# An antibody Fv against a bacterial XRE family transcriptional regulator

Target sequence: MPTSKRPASDARKVFGIRLREARWERDLTLEDVAEKADMNWSYIAQVERGERNVSIDNLAALADAVDMALPDLLQPLPAGTDDQKTQAVSKKKKQTNG

Starting Fv, with each chain numbered sequentially: VH: QVQLQESGPGLVAPSQSLSITCTVSGFSLTSYDVNWVRQPPGKGLEWLGMIEQDGYTSYNSALKSRLSISKDNSKSQVFLKMNSLHTDDTARYYCARGAPGRMDYWGQGTTLTVSS VL: DIVLTQSPASLSASVGETVTITCRASGNVLSLLAWYQQKQGKSPQLLVYSASRLADGVPSRFSGSGSGTQYSLKINSLQPEDFGSYYCQHYFGYVYTFGGGTKLEIK

Structure prediction before any mutation:
């Protein structure tokens, strides 16, 4: 009996943080990446915050835009970051304040 | 040339609200973030919050219930509002351009004194 | 929130000496760490970002290093214009914090 439900993955957060870091290291603005990836810069800002479910083709385009291999942008975050997210998730409901 | 300039009331009574305006020139608010930072007399820097290019805001967790940041891109202005002022809110308030995360240009700051 | 602990809180040194200031983070900040200099009565100025990159116009006697939770700012061959306060700041995630600061005084 498949009860598969797919929670929002930590991959959004991992990719977002690493994309922002890569863009920063290259002194690229959101508009620079948007031009290279043929995307809206506001969408890219939301991707960096982990707010979007991004298709694999868009992940690849963003990786190309910052001259990174896609696997490098998906490297796991350090354990301390995971602990913070685990603590937040283990509390009951989390109110969104923007 | 990049400039930021803060403008605020100078002196405010406790329990009142603060409004400070950051006017920027030499860059677009749709291309850079703006951060707010304060410094009490003789003390260190305290990050208050920021507004990103797309209008997303984030705040210092300890002050979040009292803070609001907004902007008007067409006027090149960023606004800081703080409610329920205490004498401990006496400080110099800065706005600073974020590129991103790092604050590469700062205003001169404006002093707020909270006193009865 | 990630807390940044700077040490020492204050430091006296002579011109020509080398000094090191440390910043310890309560959680990994992925080298998303900046250093600022603030001279008395002035606004802060960016010195270092991404833990080790010098901002434009910053003399090469400044250097940043570190990773994970441990970061340092080193000033080689201290000059009279280097005295003032120094702050670390992380920008990991969406809530930033500053360290408590280090006051550098010339003997």
């Amino acid at each position: 009996m498949p009860t598969s439900k797919r929670p929002a993955s930590d991959a959004r957060k991992v990719f977002g943080i690493r994309l922002r870091e890569a863009r920063w290291e290259r002194d690229l603005t959101l508009e620079d990446v948007a031009e290279k990836a043929d995307m809206n810069w506001s969408y890219i800002a939301q991707v960096e915050r982990g707010e979007r479910n991004v298709s694999i083709d868009n992940l690849a385009a963003l990786a190309d835009a910052v001259d990174m291999a896609l696997p490098d942008l998906l490297q796991p975050l350090p354990a301390g970051t995971d602990d913070q997210k685990t603590q937040a998730v283990s509390k009951k409901k989390k109110q969104t304040n923007g | 040339q990049v400039q930021l300039q803060e403008s605020g009331p100078g002196l405010v009574a406790p329990s009142q609200s603060l409004s400070i305006t950051c006017t920027v020139s030499g860059f677009s608010l749709t291309s850079y973030d703006v951060n707010w930072v304060r410094q009490p007399p003789g003390k260190g820097l305290e990050w208050l919050g920021m507004i990103e290019q797309d209008g997303y805001t984030s705040y210092n967790s300890a002050l979040k219930s009292r803070l609001s940041i907004s902007k008007d891109n067409s006027k090149s202005q960023v606004f800081l509002k703080m409610n329920s002022l205490h004498t401990d809110d006496t400080a110099r308030y800065y706005c600073a351009r974020g590129a991103p995360g790092r604050m590469d240009y700062w205003g001169q700051g404006t002093t707020l004194t909270v006193s009865s | 929130d990630i807390v940044l602990t700077q040490s020492p809180a204050s430091l006296s040194a002579s011109v020509g000496e080398t000094v090191t200031i440390t910043c310890r983070a309560s959680g990994n900040v992925l080298s998303l760490l900046a250093w600022y200099q603030q001279k008395q009565g002035k606004s802060p100025q960016l010195l270092v970002y991404s833990a080790s990159r010098l901002a434009d116009g910053v003399p090469s006697r400044f250097s940043g290093s570190g990773s994970g939770t441990q970061y340092s700012l080193k000033i080689n061959s201290l000059q009279p214009e280097d005295f003032g306060s120094y702050y670390c700041q992380h920008y990991f995630g969406y809530v930033y914090t500053f360290g408590g600061g280090t006051k550098l005084e010339i003997k």

All structures and binding changes here are computed predictions, not laboratory measurements.

## The CDR3 loops

Step 1. L:p.Phe92Ile versus the parent sequence is a tie in predicted binding. (H: and L: mark the antibody's heavy and light chains; unprefixed residues are the target's.) L:Phe92, in CDR-L3, rests against Ile17 and Thr81, whereas isoleucine only grazes Thr81 and the pose shifts. The ring's contacts therefore seem dispensable when a smaller hydrophobic group replaces it. The parent stays.

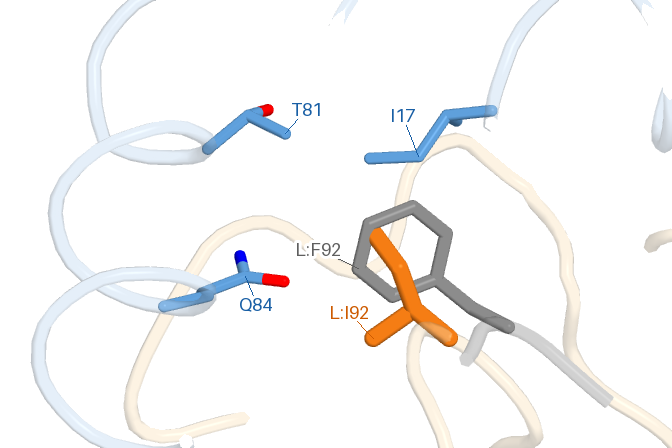
L:p.Phe92Ile with Ile17, Thr81 and Gln84; the old side chain is gray, the new one orange and the target's residues blue. Dashes in these pictures mark polar contacts in a single prediction; the text follows the consensus of the predictions, so the two can differ.

Step 2. With H:p.Gly101Leu + L:p.Gly93Asp, the Fv is predicted to bind far more loosely, and the parent stays. Originally H:Gly101 brushes Trp24 and the L:Gly93 backbone hydrogen-bonds to Arg20. The variant cannot be placed reliably on the target. Glycine fits tight spaces and unusual backbone angles, so either replacement could disturb its loop.

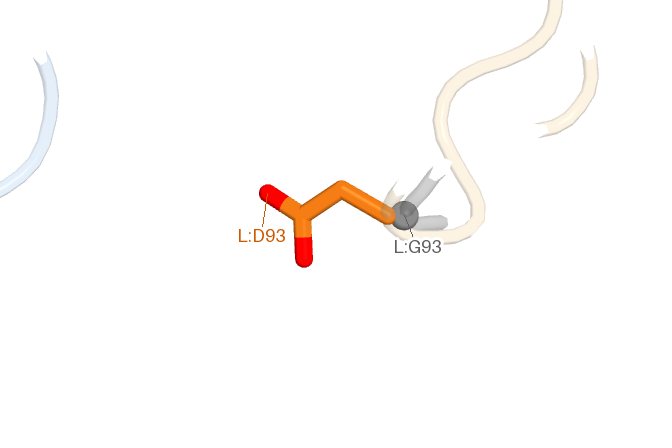
L:p.Gly93Asp overlaid on the parent's pose, with no target residue near enough to draw.

## The heavy-chain loops

Step 3. H:p.Tyr56Phe + H:p.Gly98Leu is strongly favorable for predicted binding and gives the new parent sequence. Position H:56, in CDR-H2, lies against Arg49 with either ring, and H:98, in CDR-H3, has no consistent target contact before or after. The pose shifts, and the L:Leu32 contact with Trp24 and the L:Tyr96 hydrogen bond to Arg20 disappear. These contacts do not explain the gain.

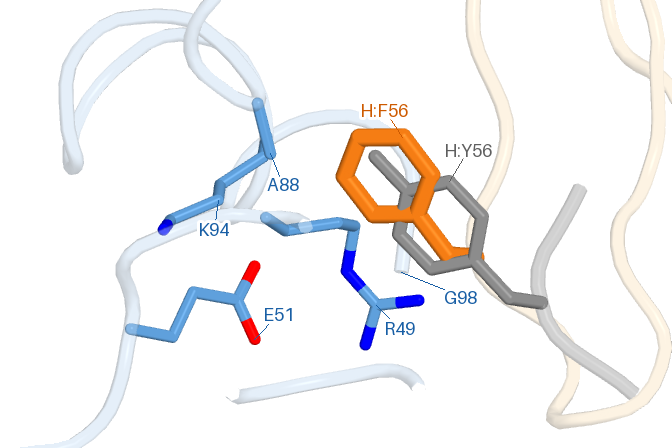
H:p.Tyr56Phe with target residues including Arg49, Glu51 and Ala88.

Step 4. H:p.Glu52Asp + H:p.Gln53Glu + H:p.Pro100Gly + H:p.Arg102Thr versus the parent gives a large predicted advantage to the parent, which we keep. In the parent, H:Glu52 forms a salt bridge with Arg49, and H:Gln53 hydrogen-bonds to Glu31 and touches Trp41. H:Pro100 sits against Trp24 and Asp27, and H:Arg102 pairs with Asp27.

The variant has no dependable pose. Shortening an acid, placing another near Glu31, losing the proline ring and removing a positive charge are all plausible costs, but we cannot separate them.

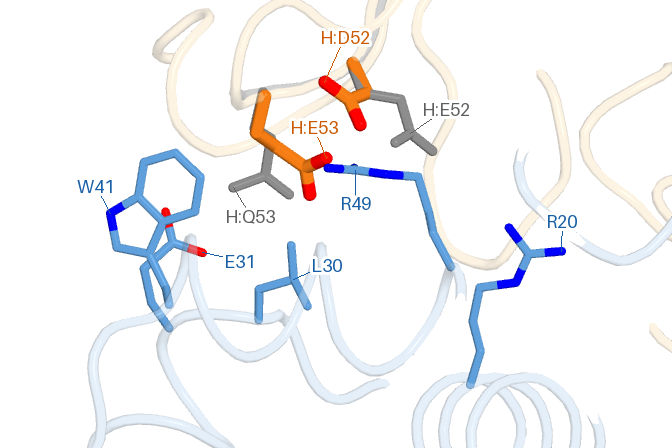
H:p.Gln53Glu and H:p.Glu52Asp overlaid on the parent's pose, with Arg20, Leu30, Glu31, Trp41 and Arg49.

## The light-chain surface

Step 5. With L:p.Tyr49Arg + L:p.Phe92Pro, modelled binding is looser, so the parent stays. Framework residue L:Tyr49 hardly reaches Asp27, while arginine forms a salt bridge with it and a hydrogen bond to the Trp24 backbone. Proline gives up the contacts with Ile17 and Thr81.

As the pose shifts, L:Leu32 meets Glu21 and L:Ser50 bonds to Glu25, but L:Tyr94 loses its hydrogen bond to Arg20. Proline may distort CDR-L3 enough to outweigh the additions, although neither mutation is tested alone.

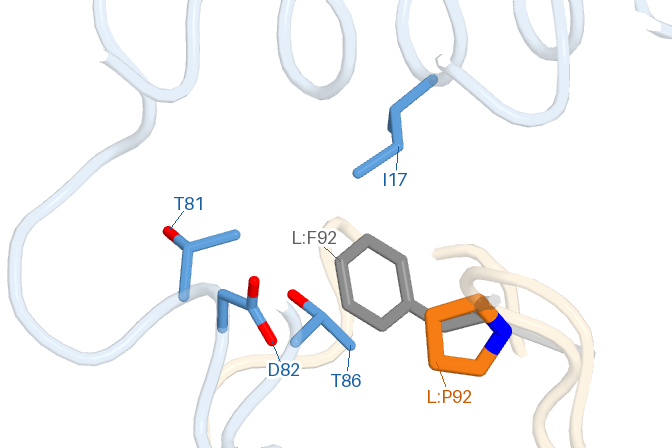
L:p.Phe92Pro with Ile17, Thr81, Asp82 and Thr86.

Step 6. H:p.Tyr59Asp + L:p.Phe92Tyr + L:p.Tyr94Asp + L:p.Tyr96Lys is predicted to be very unfavorable and is not kept. L:Tyr94 lies against Arg20 and Arg49, hydrogen-bonding to Arg20 and to the backbone of Glu48 and Arg49. Aspartate offers only a salt bridge with Arg20. L:Tyr92 merely skims Ile17, Glu21 and Leu77, L:Lys96 loses the faint contacts with Arg20 and Trp24, and H:59 makes no steady contact either way.

In the shifted pose, H:Glu52 also pairs with Arg20, while L:Gly93 releases it. Charge pairing seems a poor substitute for the combined packing and hydrogen bonding of tyrosine.

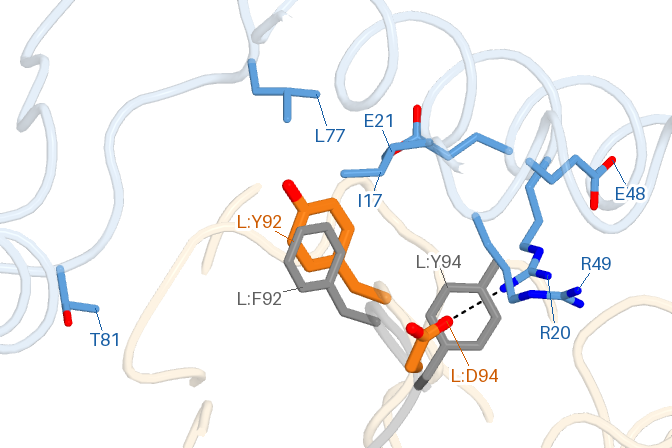
L:p.Tyr94Asp and L:p.Phe92Tyr with target residues including Ile17, Arg20, Glu48 and Arg49.

## Around Arg49 and Glu25

Step 7. H:p.Phe56Tyr + L:p.Phe92Leu is computed to be about level with the parent, which stays. Tyrosine keeps the Arg49 contact and adds a hydrogen bond to the Ala88 backbone, while H:Ser31 loses its bond to Glu31. L:Leu92 only brushes Ile17, Thr81 and Asp82. As in step 1, a smaller hydrophobic side chain appears tolerable at L:92.

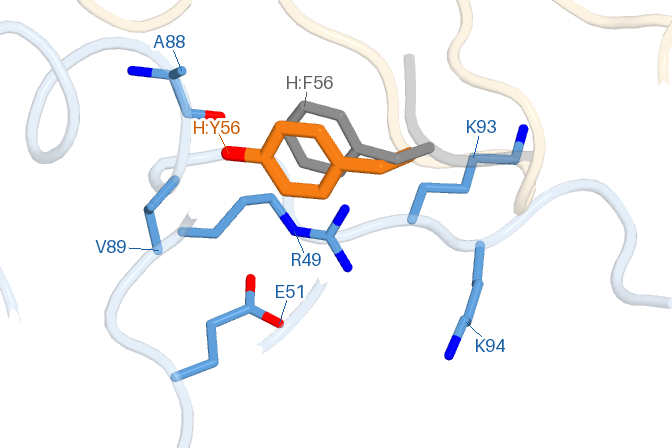
H:p.Phe56Tyr with target residues including Arg49, Glu51 and Ala88.

Step 8. With H:p.Gly101Glu + L:p.Gly27Ser, we expect looser binding and keep the parent. L:27, in CDR-L1, grazes Gly80 with either residue. H:Glu101 lies against Trp24, which glycine only brushed, and hydrogen-bonds to the Glu25 backbone, so the added contacts do not account for the loss. An acid may be unwelcome near Glu21 and Glu25, or, recalling step 2, this loop may need its glycine.

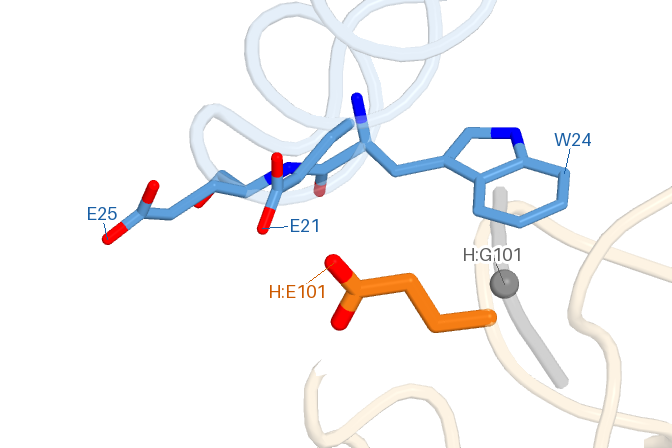
H:p.Gly101Glu with Glu21, Trp24 and Glu25.

Step 9. H:p.Phe56Tyr alone has essentially no effect on predicted binding, and the parent stays. Both rings lie against Arg49, an arrangement that suits arginine's flat, charged end. This reversal also isolates the other mutation of step 3: the gain survives without phenylalanine, which points to H:Leu98. It may work indirectly by shaping CDR-H3.

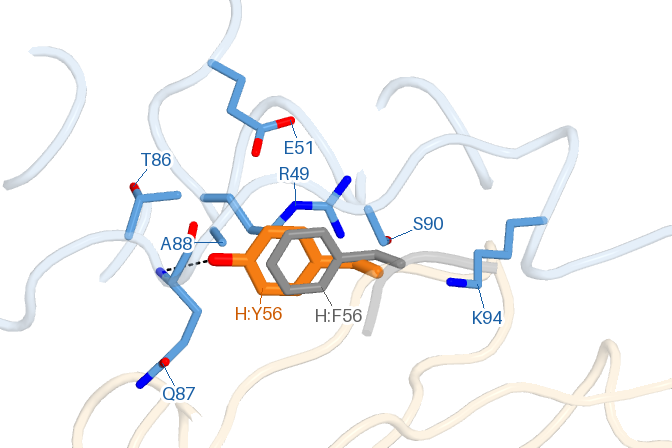
H:p.Phe56Tyr with target residues including Arg49, Glu51 and Thr86.

## The Trp24 face and its neighbors

Step 10. H:p.Phe56Tyr + H:p.Pro100Leu + L:p.Ser31Lys + L:p.Arg53Lys versus the parent gives the predicted advantage to the variant, our new parent sequence. H:Leu100 keeps proline's contacts with Trp24 and Asp27 and also reaches Thr29. L:Lys53, in CDR-L2, keeps arginine's hydrogen bond to the Glu25 backbone and adds a salt bridge with that residue. H:56 still touches Arg49, and L:31 remains without steady contact.

Elsewhere, L:Leu32 gains Glu21 and Trp24, and H:Glu52 pairs with Arg20. Hydrogen bonds are lost from H:Ser31 to Glu31 and from L:Gly93 and L:Tyr94 to Arg20. Broader packing and added positive charge near an acidic patch may both help, but no single mutation can take the credit.

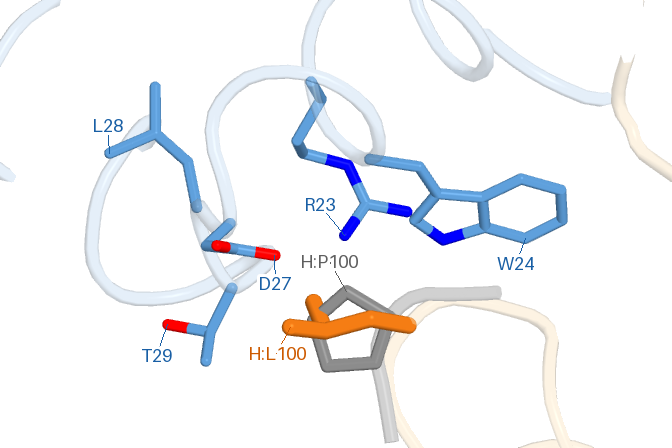
H:p.Pro100Leu with Arg23, Trp24, Asp27, Leu28 and Thr29.

Step 11. With H:p.Leu100Phe + L:p.Leu30Phe, the Fv is modelled to bind more loosely, and the parent stays. H:Phe100 adds Leu28 to leucine's contacts, and L:Phe30 touches Leu77 as well as Pro78. However, the pose shifts and L:Asn28 leaves Pro78. One or both rings may be too bulky for the surrounding fit.

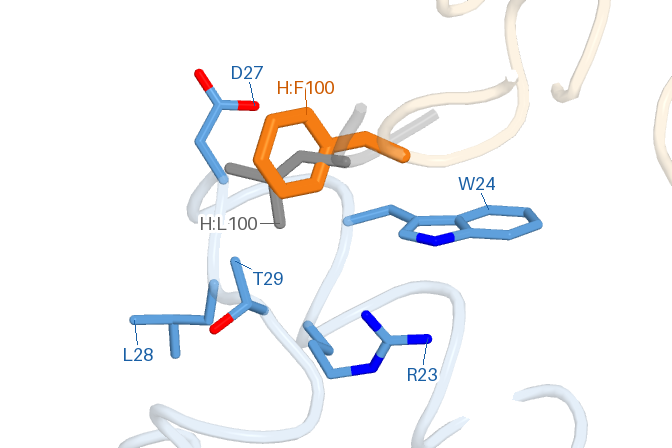
H:p.Leu100Phe with Arg23, Trp24, Asp27, Leu28 and Thr29.

Step 12. L:p.Tyr91Leu is favorable for predicted binding and is carried into the parent sequence. Leucine still lies against Trp24, and its backbone now hydrogen-bonds to Arg20. L:Gly93 regains its own backbone bond to Arg20, while L:Asn28 contacts Thr81 and bonds backbone to backbone with Gly80. The H:Glu52 pairing with Arg20 and the L:Leu32 contact with Glu21 are lost. The smaller side chain probably lets the light-chain loops settle closer to the target.

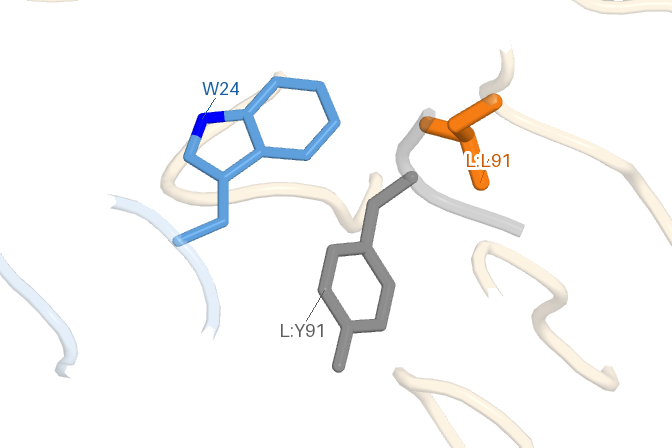
L:p.Tyr91Leu beside Trp24.

Step 13. H:p.Leu100Asp + L:p.Leu91Tyr versus the parent gives the parent a large predicted advantage, so it stays. H:Asp100 retains Trp24 but loses the packing against Asp27 and Thr29, and brings its negative charge close to Asp27. L:Tyr91 touches Trp24 without the backbone bond to Arg20. L:Gly93 and L:Tyr96 also lose their bonds to Arg20, and L:Asn28 its bond to Gly80. Undoing step 12 explains part of the drop, and charge repulsion likely deepens it.

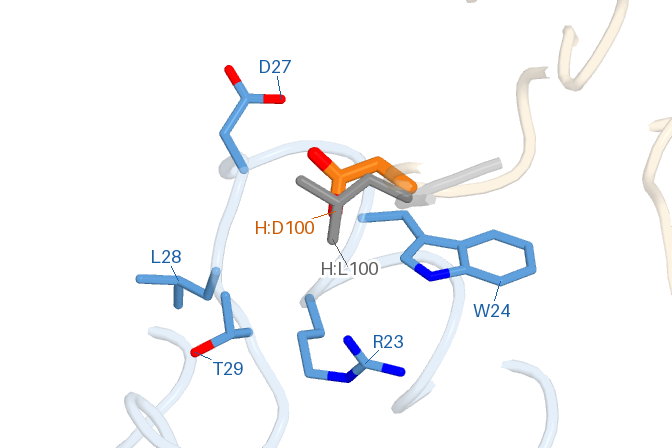
H:p.Leu100Asp with Arg23, Trp24, Asp27, Leu28 and Thr29.

Step 14. With L:p.Leu32Ile, the Fv is expected to bind much like the parent, which stays. Both isomers rest against Trp24, and isoleucine also touches Glu21. This CDR-L1 position seems to accept either branching pattern.

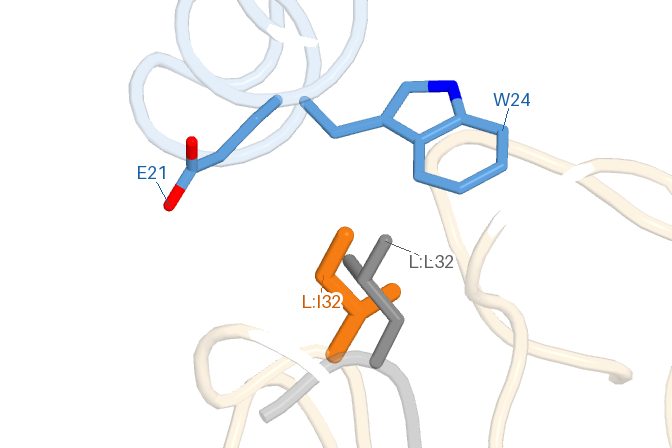
L:p.Leu32Ile with Glu21 and Trp24.

Step 15. L:p.Leu91Trp + L:p.Tyr94Lys is strongly unfavorable for predicted binding and is not kept. Tryptophan touches Arg20 and Trp24 but lacks leucine's backbone bond to Arg20. Lysine retains only the Arg49 contact, giving up Arg20 and the Glu48 backbone.

The pose shifts: L:Phe92 gains Asp82, but H:Leu100 leaves Thr29, and the backbone bonds of L:Asn28 and L:Gly93 break. Bulk at L:91 and a positive charge beside the target's arginines are both plausible causes.

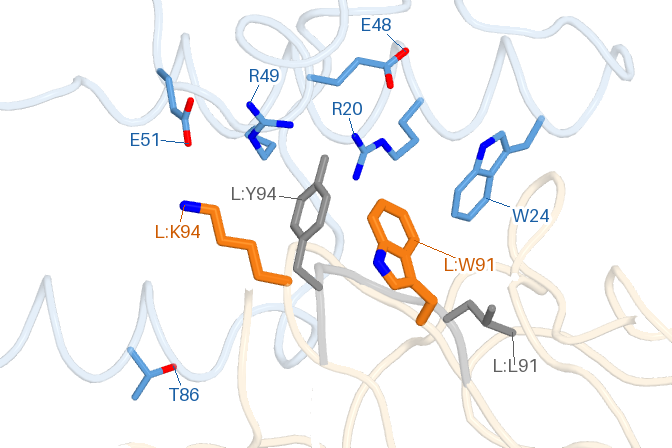
L:p.Tyr94Lys and L:p.Leu91Trp with target residues including Arg20, Trp24, Glu48 and Arg49.

## What the target asks of a binder

The best design comes from step 12. It differs from the start by H:p.Gly98Leu + H:p.Pro100Leu + L:p.Ser31Lys + L:p.Arg53Lys + L:p.Tyr91Leu, and is predicted to bind far better, with a confidently modelled interface.

Final Fv: VH: QVQLQESGPGLVAPSQSLSITCTVSGFSLTSYDVNWVRQPPGKGLEWLGMIEQDGYTSYNSALKSRLSISKDNSKSQVFLKMNSLHTDDTARYYCARLALGRMDYWGQGTTLTVSS VL: DIVLTQSPASLSASVGETVTITCRASGNVLKLLAWYQQKQGKSPQLLVYSASKLADGVPSRFSGSGSGTQYSLKINSLQPEDFGSYYCQHLFGYVYTFGGGTKLEIK

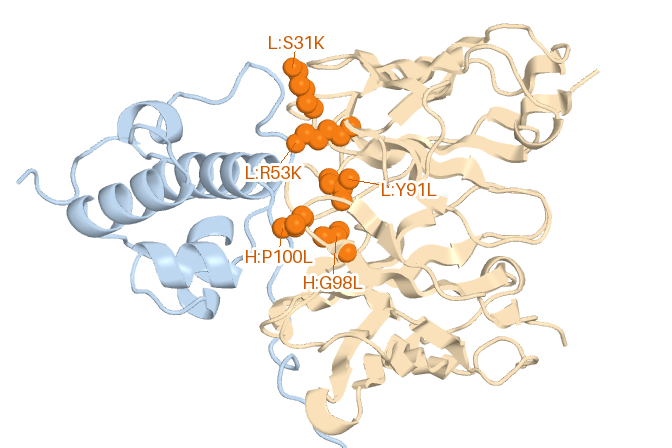
The final complex, with the target pale blue, the binder pale orange and side chains that differ from the start as orange spheres.

The predictions favor medium-sized hydrophobic side chains around Trp24: leucine at L:91 and H:100, and leucine or isoleucine at L:32. They also favor leucine at H:98, despite its lack of steady target contact.

Arg20 takes hydrogen bonds from L:Tyr96 and the backbone at L:91 and L:93. Arg49 suits the acids H:Glu52 and H:Asp54, together with L:Tyr94 and either tyrosine or phenylalanine at H:56. The acidic Glu25 and Asp27 pair with L:Lys53 and H:Arg102. At the edges, H:Gln53 meets Leu30, Glu31 and Trp41, L:Asn28 and L:Leu30 hold the loop around Pro78, and L:92 accepts phenylalanine, isoleucine or leucine.

The predictions argue against a large ring at L:91. With less certainty, since the mutations come in combinations, they also disfavor acid or extra bulk at H:100, charge at L:94, proline at L:92, and replacing the glycines at H:101 and L:93. Extra contacts alone are a poor guide: prefer side chains that cover Trp24 while leaving the CDR-L3 backbone within reach of Arg20.